# Sequence changes in a nanobody against a CARD domain-containing protein

The target was a CARD domain-containing protein, possibly a single domain of it: YNLKNVIAFLTDSKLEEVRAEFIKRISTTVISQLLDDLLHQRILGDEELEEVNVKNKRQDQARMLIDNVRRKGPEASRLLIDFLLARDTYLAEQLGLQNVPAD

The starting binder was a nanobody (VHH): QVQLVESGGGLVQAGGSLRLSCVVSGSISGILALGWYRQAPGKQRELVAAIAWGGSTFYVDSVKGRFTISKDNAKKTVYLQMNSLKPEDTADYFCNLVTLAGPLQEVWGQGTQVTVSS

The predicted pose of the binder on its target:
């Protein structure tokens, strides 16, 4: 075992743990904001954004978003968490997604 | 610049306990995980325990139930509580931090020696 391999496991496990509540509670507005953030960081491409946007139901959009990010690995998953903390701090805190304090 | 400083090592009898501390100083963003490694003389450094962002933990089988990793965000400190110590736990213990910088950036402490006597 090394810390890099354990990081991949722990980050994916955290998003899997919160997945259901993320899908249930996230708003359409925050979904749109996260998609823009993830596109700007090149985590998702235009085709992946389209896959989310063609879903009619908010929960299907949220499901597609989190599952696409999880498949991209721990860096992408960390960025999703950081963006959620910025866009909906309350939900992120309720999900237990706080960063380790820097200062 | 980020620095890690370990403390809490020492000599202890088998069956005893020690608590290691790892103080994180400097400005840190993008932390994925913090971990404790150990290295016995003539052996490779091995991961012992890790704590990820959000508090999820990982332990290698040889220490499960005996060691507990925890953190105190206010003190910027990660702890390793070591109970029921065995002579096989004798090693230098190192704190390690990994952040998202591409590629993943690692930061290491200087180590603290733990010696478990029979």
């Amino acid at each position: 075992y090394n810390l890099k391999n354990v990081i991949a496991f722990l980050t994916d496990s955290k998003l899997e743990e919160v997945r259901a509540e993320f899908i249930k509670r996230i708003s359409t507005t925050v979904i749109s904001q996260l998609l823009d953030d993830l596109l700007h960081q090149r985590i998702l491409g235009d085709e992946e954004l389209e896959e989310v946007n063609v879903k009619n139901k908010r929960q299907d959009q949220a499901r597609m978003l989190i599952d696409n990010v999880r498949r991209k690995g721990p860096e992408a998953s960390r960025l999703l968490i950081d963006f959620l903390l910025a866009r909906d701090t309350y939900l992120a805190e309720q999900l237990g997604l706080q960063n380790v304090p820097a200062d | 610049q980020v620095q890690l400083v370990e403390s809490g090592g020492g000599l202890v009898q088998a069956g005893g306990s020690l608590r290691l501390s790892c103080v994180v100083s400097g400005s840190i963003s993008g932390i994925l995980a913090l971990g404790w490694y150990r290295q016995a003389p003539g052996k490779q450094r091995e991961l012992v325990a890790a704590i990820a962002w959000g508090g999820s933990t990982f332990y290698v089988d040889s220490v499960k139930g005996r060691f507990t990793i925890s953190k105190d965000n206010a003190k910027k400190t990660v702890y390793l509580q070591m109970n029921s110590l065995k002579p096989e736990d004798t090693a230098d213990y190192f704190c390690n931090l990994v952040t998202l910088a591409g590629p993943l950036q690692e930061v290491w402490g200087q180590g603290t020696q733990v010696t478990v006597s029979s």

In the starting model, the binder's framework and CDR loops covered a hydrophobic helical face formed by target Leu3, Val6, Ile7 and Leu10. The loops also reached target Glu75, Arg78 and Ile81 on another helix, and the target's C-terminal tail. Numbering runs sequentially along each chain and follows no antibody scheme. None of these binders was made or assayed, and all structures and outcomes were computed. Each round modified the incumbent, the highest-ranked design up to that point, and was compared with it.

Round 1. Leucine in place of Gly54 greatly improved predicted binding. This CDR2 glycine had only grazed target Lys14, Gly96 and Gln98, whereas leucine packed against target Leu97. Binder Ser56 also gained contact with target Leu10, while binder Ile31 lost target Val100. The added side chain probably buried hydrophobic surface that glycine had left open. The variant became the incumbent.

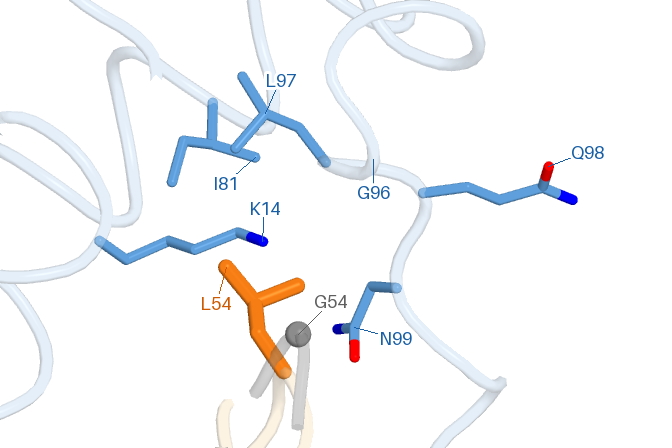
Leucine in place of Gly54 near target Lys14, Ile81 and Leu97, with the old side chain in gray, the new one in orange and target residues in blue. Throughout, dashed lines are the polar contacts of just the one model drawn; some don't hold up in repeat predictions, and the text doesn't count them.

Round 2. Valine in place of Ile28 left predicted binding essentially unchanged. Both versions of this CDR1 residue lay at the margin of target Ala102 and Asp103, so the removed carbon apparently contributed little. The incumbent was retained.

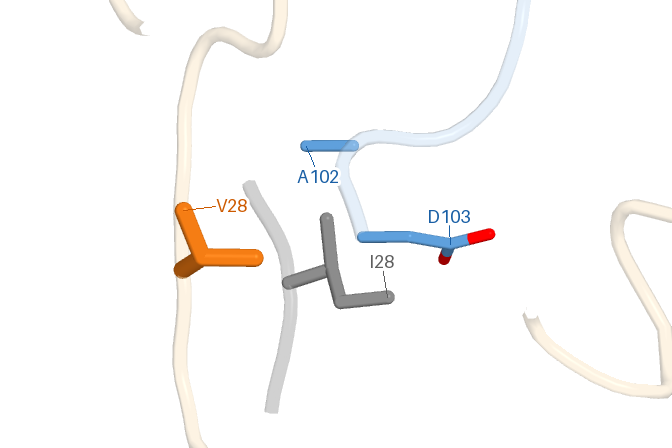
Valine in place of Ile28, beside target Ala102 and Asp103.

Round 3. With valine in place of Ile28 and histidine in place of Trp53, the design ranked lower and was set aside. The CDR2 tryptophan had rested against target Ile7, Thr11, Arg78, Ile81 and Asn99. Histidine hydrogen-bonded to target Arg78 and the Pro101 backbone and touched Val100, but gave up the packing on Ile7, Thr11, Ile81 and Asn99. Binder Leu54 shifted from target Leu97 to Ile81, and binder Val28 made no lasting contact. Since Val28 alone had been neutral, histidine was the likely cause, its polar bonds seemingly a poor exchange for the lost packing.

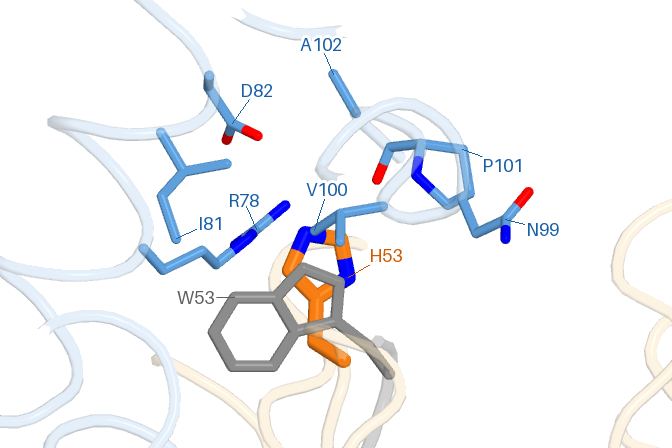
Histidine in place of Trp53, with target Arg78, Ile81, Val100 and Pro101.

Round 4. Glycine in place of Phe58 was computed to be strongly unfavorable. The CDR2 ring had covered target Tyr1 and Val6. Without it the binder adopted a different orientation, leaving glycine only loosely near target Phe9, Leu10 and Ser13. The ring therefore appeared to help position the binder on the target's N-terminal segment, and Phe58 was kept.

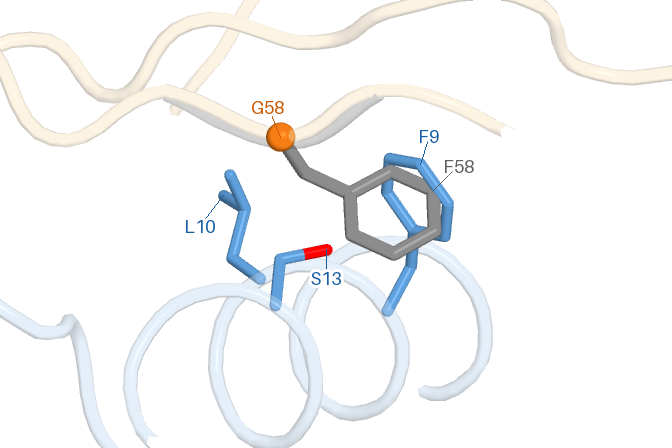
Glycine in place of Phe58 near target Phe9, Leu10 and Ser13, with the earlier binder superimposed on the variant's pose.

Round 5. Methionine in place of Leu34, together with glycine in place of Pro103, improved predicted binding. Position 34 in CDR1 remained in marginal contact with target Leu3. In CDR3, proline had made no consistent contact, and glycine just reached target Glu75. These contacts did not explain the gain, although glycine may have let the loop relax. Both changes were carried forward.

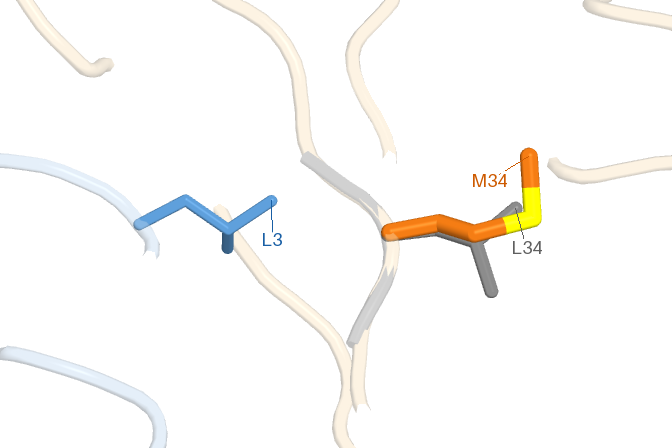
Methionine in place of Leu34, next to target Leu3.

Round 6. A variant with leucine in place of Val98 and isoleucine in place of Leu104 ranked higher and became the incumbent. In CDR3, Leu98 lay against target Leu3 and Lys4, as valine had. Binder Leu104 had formed a backbone hydrogen bond with target Lys4 and contacted Glu75, whereas isoleucine only brushed target Pro74. The longer side chain at 98 may have filled its space better, but the contacts showed no clear gain and the changes were not separated.

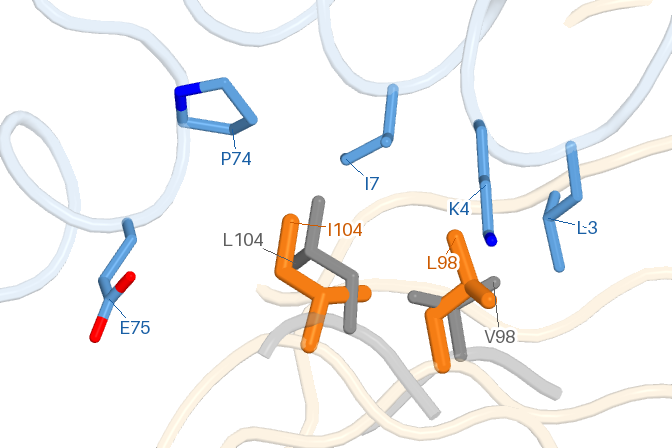
Leucine in place of Val98 and isoleucine in place of Leu104, with target Leu3, Lys4, Pro74 and Glu75.

Round 7. Glutamine in place of both Ala33 and Thr57 sharply reduced predicted binding, and neither change was kept. The CDR1 alanine had sat against target Leu3 and Ile7, while the CDR2 threonine had scarcely reached target Leu10. The variant could not be placed reliably on the target. A long polar side chain at 33 would plausibly crowd that hydrophobic surface, though an effect of position 57 could not be excluded.

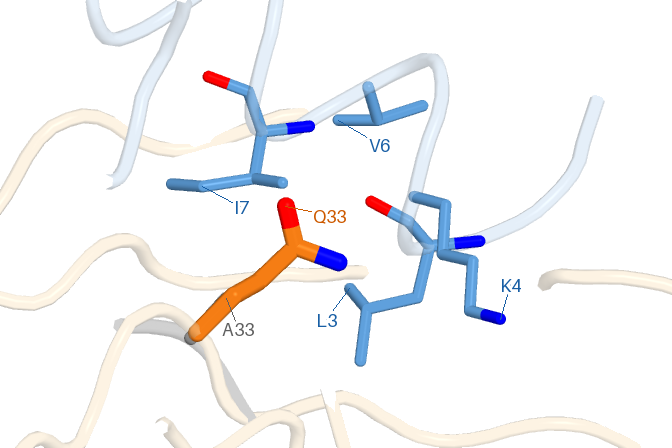
Glutamine in place of Ala33, with the variant superimposed on the earlier pose beside target Leu3, Val6 and Ile7.

Round 8. The combination of asparagine in place of Gly30 and tyrosine in place of Trp53 ranked far lower. Tryptophan had contacted target Ile7, Thr11, Arg78 and Ile81, of which tyrosine retained only Arg78. Binder Asn30 in CDR1 stayed peripheral, near target Arg78 and Asp103. The tyrosine hydroxyl may have been poorly accommodated in a partly hydrophobic site, or replacing glycine may have strained CDR1. The incumbent stood.

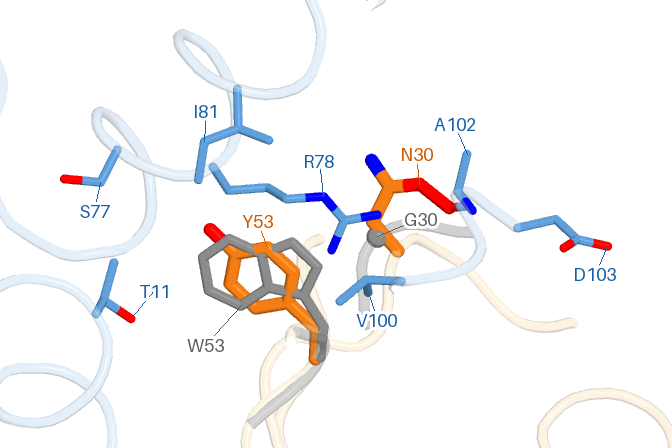
Tyrosine in place of Trp53 and asparagine in place of Gly30, with target Thr11, Arg78, Ile81 and Asp103.

Round 9. Glycine in place of Ala33 was expected to enhance affinity and was adopted. Position 33 itself lost most of its contact with target Leu3 and Ile7, but binder Leu47 now reached target Leu3, and binder Leu98 reached target Ile7. Binder Leu100 lost its contact with target Arg78. Removing the methyl group probably let the helix settle against the surrounding leucines, a reading consistent with round 7.

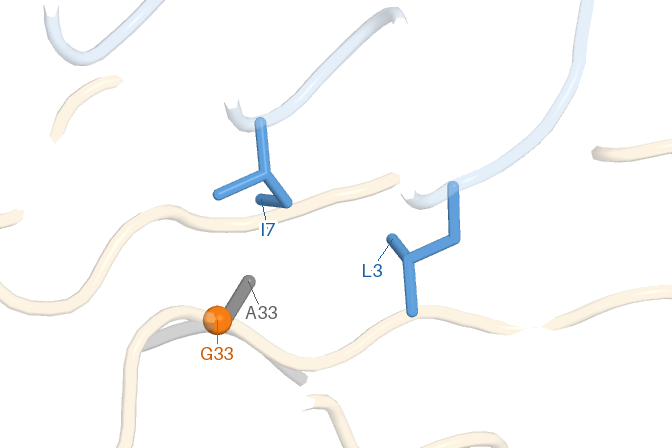
Glycine in place of Ala33, facing target Leu3 and Ile7.

Round 10. Proline in place of Gly30 was computed to be roughly neutral and was not carried forward. Like glycine, it only skirted target Arg78 and Asp103. Binder Leu100 regained target Arg78 while binder Leu47 lost target Leu3, shifts that may have offset each other. This part of CDR1 apparently tolerated a rigid residue, making a strict need for glycine an unlikely explanation for round 8.

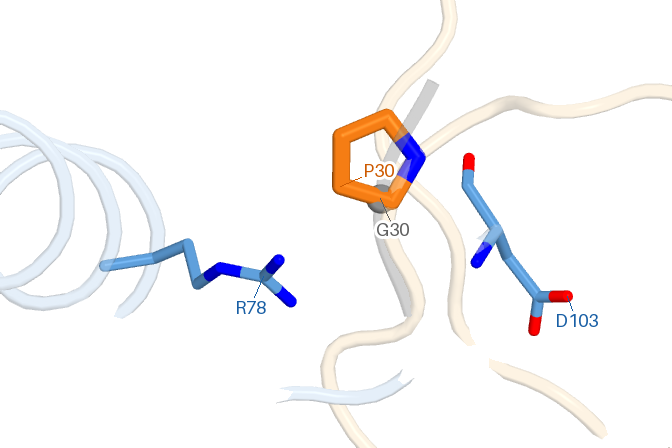
Proline in place of Gly30, near target Arg78 and Asp103.

Round 11. With leucine in place of Met34, predicted binding was about the same, and methionine stayed. Either residue made only glancing contact with target Leu3 and Ile7, although binder Leu47 lost its packing on target Leu3. This reversal suggested that Gly103 had supplied the gain in round 5, with the caveat that the surrounding sequence had since changed.

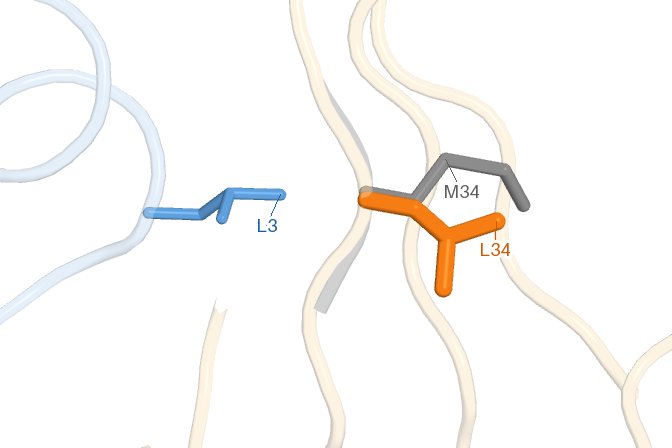
Leucine in place of Met34, shown with target Leu3.

Round 12. Tyrosine in place of Leu98 and threonine in place of Ile104 gave a design that ranked about level with the incumbent. Tyrosine preserved the contacts with target Leu3, Lys4 and Ile7, extended to Pro74 and Glu75, and hydrogen-bonded to Glu75. Threonine met target Lys4, and binder Leu32 gained target Glu75. The cost of removing water from the new polar groups may have cancelled the benefit of the broader contact. Neither change was adopted.

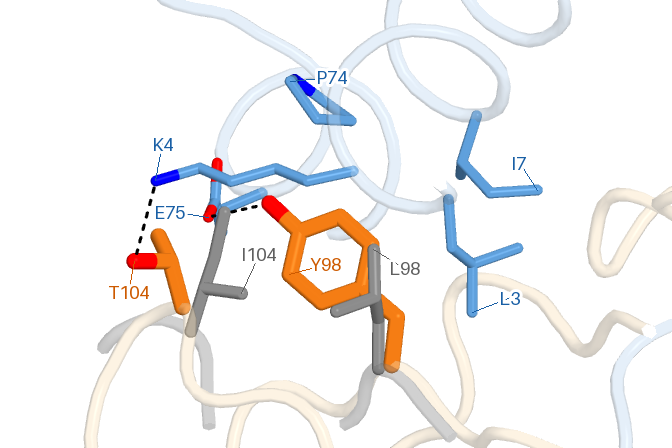
Tyrosine in place of Leu98 and threonine in place of Ile104, among target Leu3, Lys4, Ile7, Pro74 and Glu75.

Round 13. Methionine in place of Gly35, paired with arginine in place of Thr57, was expected to reduce affinity severely. The CDR1 glycine had lain just within reach of target Leu3, and the threonine just within reach of target Leu10. No dependable binding geometry emerged for the variant, which was discarded. A bulky residue at 35 may have taken space needed by target Leu3, but Thr57 had also been replaced in round 7 and could have mattered in both cases.

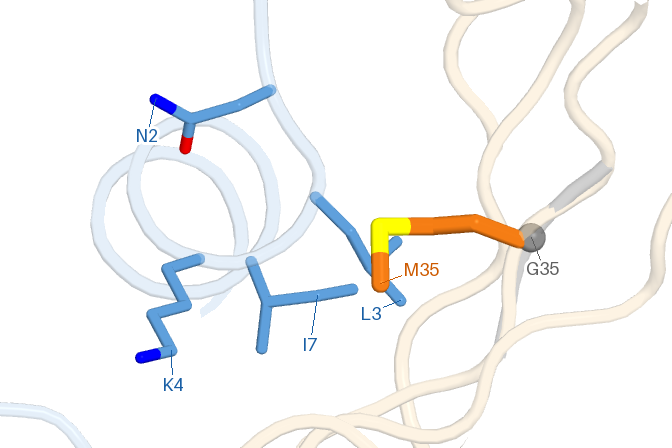
Methionine in place of Gly35, with the variant overlaid on the earlier pose near target Asn2, Leu3, Lys4 and Ile7.

Round 14. With methionine in place of Phe58 and serine in place of Leu98, predicted binding was greatly reduced. The binder sat differently on the target, with methionine against target Val6 and Phe9 instead of Tyr1 and Val6. Serine lost the packing on target Leu3, Lys4 and Ile7 and merely approached Leu10. Either loss of hydrophobic bulk could have contributed, and the reorientation echoed round 4. The incumbent was retained.

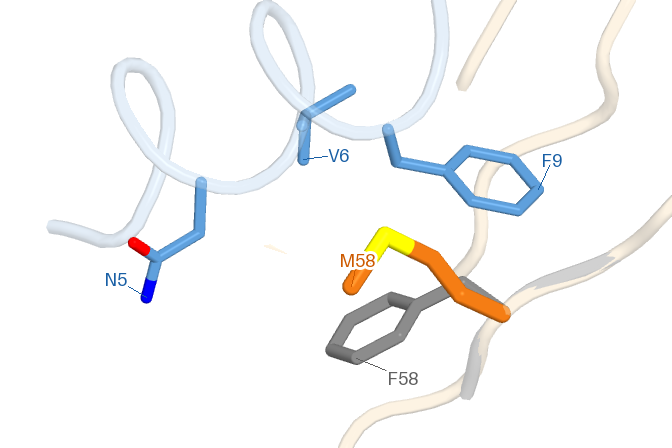
Methionine in place of Phe58 near target Asn5, Val6 and Phe9, with the earlier binder overlaid on the variant's pose.

Round 15. Alanine in place of Ile31 and lysine in place of Gly35 were together computed to be highly unfavorable, and both were dropped. Binder Ile31 had made a backbone hydrogen bond with target Arg78, but the variant's placement was too uncertain to assign contacts. Alanine could in principle preserve a backbone bond, so the likelier problem was a long, charged lysine beside target Leu3. This agreed with round 13, although position 35 was never changed alone.

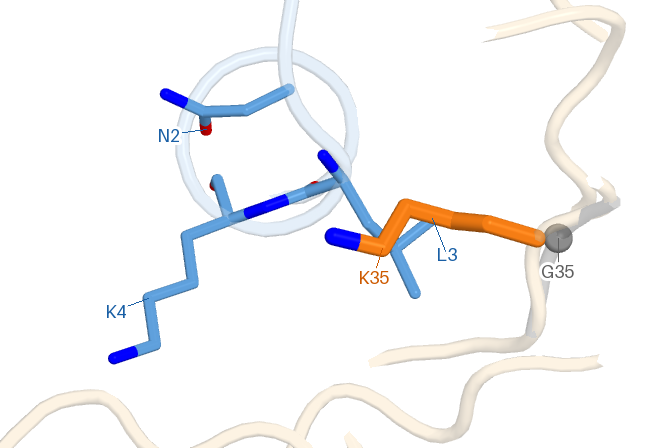
Lysine in place of Gly35, with the variant superimposed on the earlier pose beside target Asn2, Leu3 and Lys4.

Round 16. Phenylalanine in place of Trp53 improved predicted binding and was carried forward. It maintained the contacts with target Thr11, Arg78, Ile81 and Val100 and added Pro101. Binder Ile31 also reached target Pro101, and binder Lys76 hydrogen-bonded to the backbone of target Asp103, while binder Leu47 lost target Leu3. Taken with the histidine and tyrosine variants, this suggested that a compact, wholly nonpolar ring suited the site and left room for the target's tail.

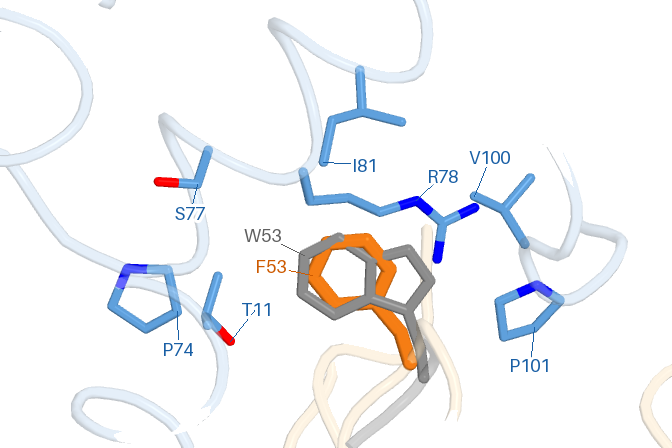
Phenylalanine in place of Trp53, among target Thr11, Arg78, Ile81, Val100 and Pro101.

Round 17. The design with valine in place of Ile31 and serine in place of Leu100 ranked higher, and both changes were kept. Valine preserved the backbone hydrogen bond to target Arg78 and the packing on Pro101, while serine in CDR3 contacted target Glu75 as leucine had. Nearby, binder Ser27 gained a hydrogen bond to target Asp103, and binder Ile28 settled against target Pro101 and Ala102, though binder Lys76 lost its bond to the target Asp103 backbone. A closer fit between CDR1 and the tail may have produced the gain, which could not be assigned to either change.

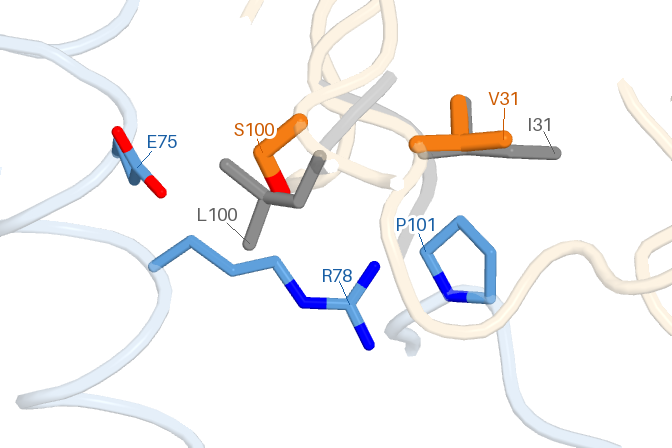
Valine in place of Ile31 and serine in place of Leu100, with target Glu75, Arg78 and Pro101.

The round 17 design was the best overall, ranked far higher than the starting nanobody and had a confidently predicted interface. Its sequence was: QVQLVESGGGLVQAGGSLRLSCVVSGSISGVLGMGWYRQAPGKQRELVAAIAFLGSTFYVDSVKGRFTISKDNAKKTVYLQMNSLKPEDTADYFCNLLTSAGGIQEVWGQGTQVTVSS

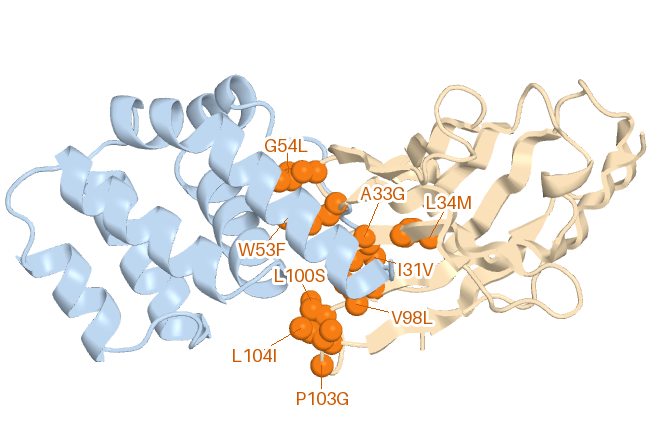
The whole final complex, with the target in pale blue, the binder in pale orange and side chains that differ from the start as orange spheres.

Against this target, the predictions favored hydrophobic coverage of the N-terminal segment. Binder Phe58 and Leu47 covered target Tyr1 and Val6, binder Tyr37 packed against target Leu3 and hydrogen-bonded to its backbone, and binder Leu98 spanned target Leu3, Lys4 and Ile7. An aromatic ring at 58 and a large side chain at 98 appeared preferable, with glycine at 33, and probably at 35, leaving room for the helix. In CDR2, the models favored phenylalanine at 53 and leucine at 54, between target Ile81 and the tail. Polar contacts completed the modelled interface, joining the CDR1 backbone to target Arg78, and binder Ser27 and Lys76 to target Asp103, the lysine through a salt bridge.

The predictions argued against removing the ring at binder position 58 and, on the evidence of paired changes, against histidine or tyrosine at 53, serine at 98, and long side chains at 33, 35 or possibly 57. Additional hydrogen bonds did not in themselves improve predicted binding, particularly where hydrophobic packing was lost in exchange.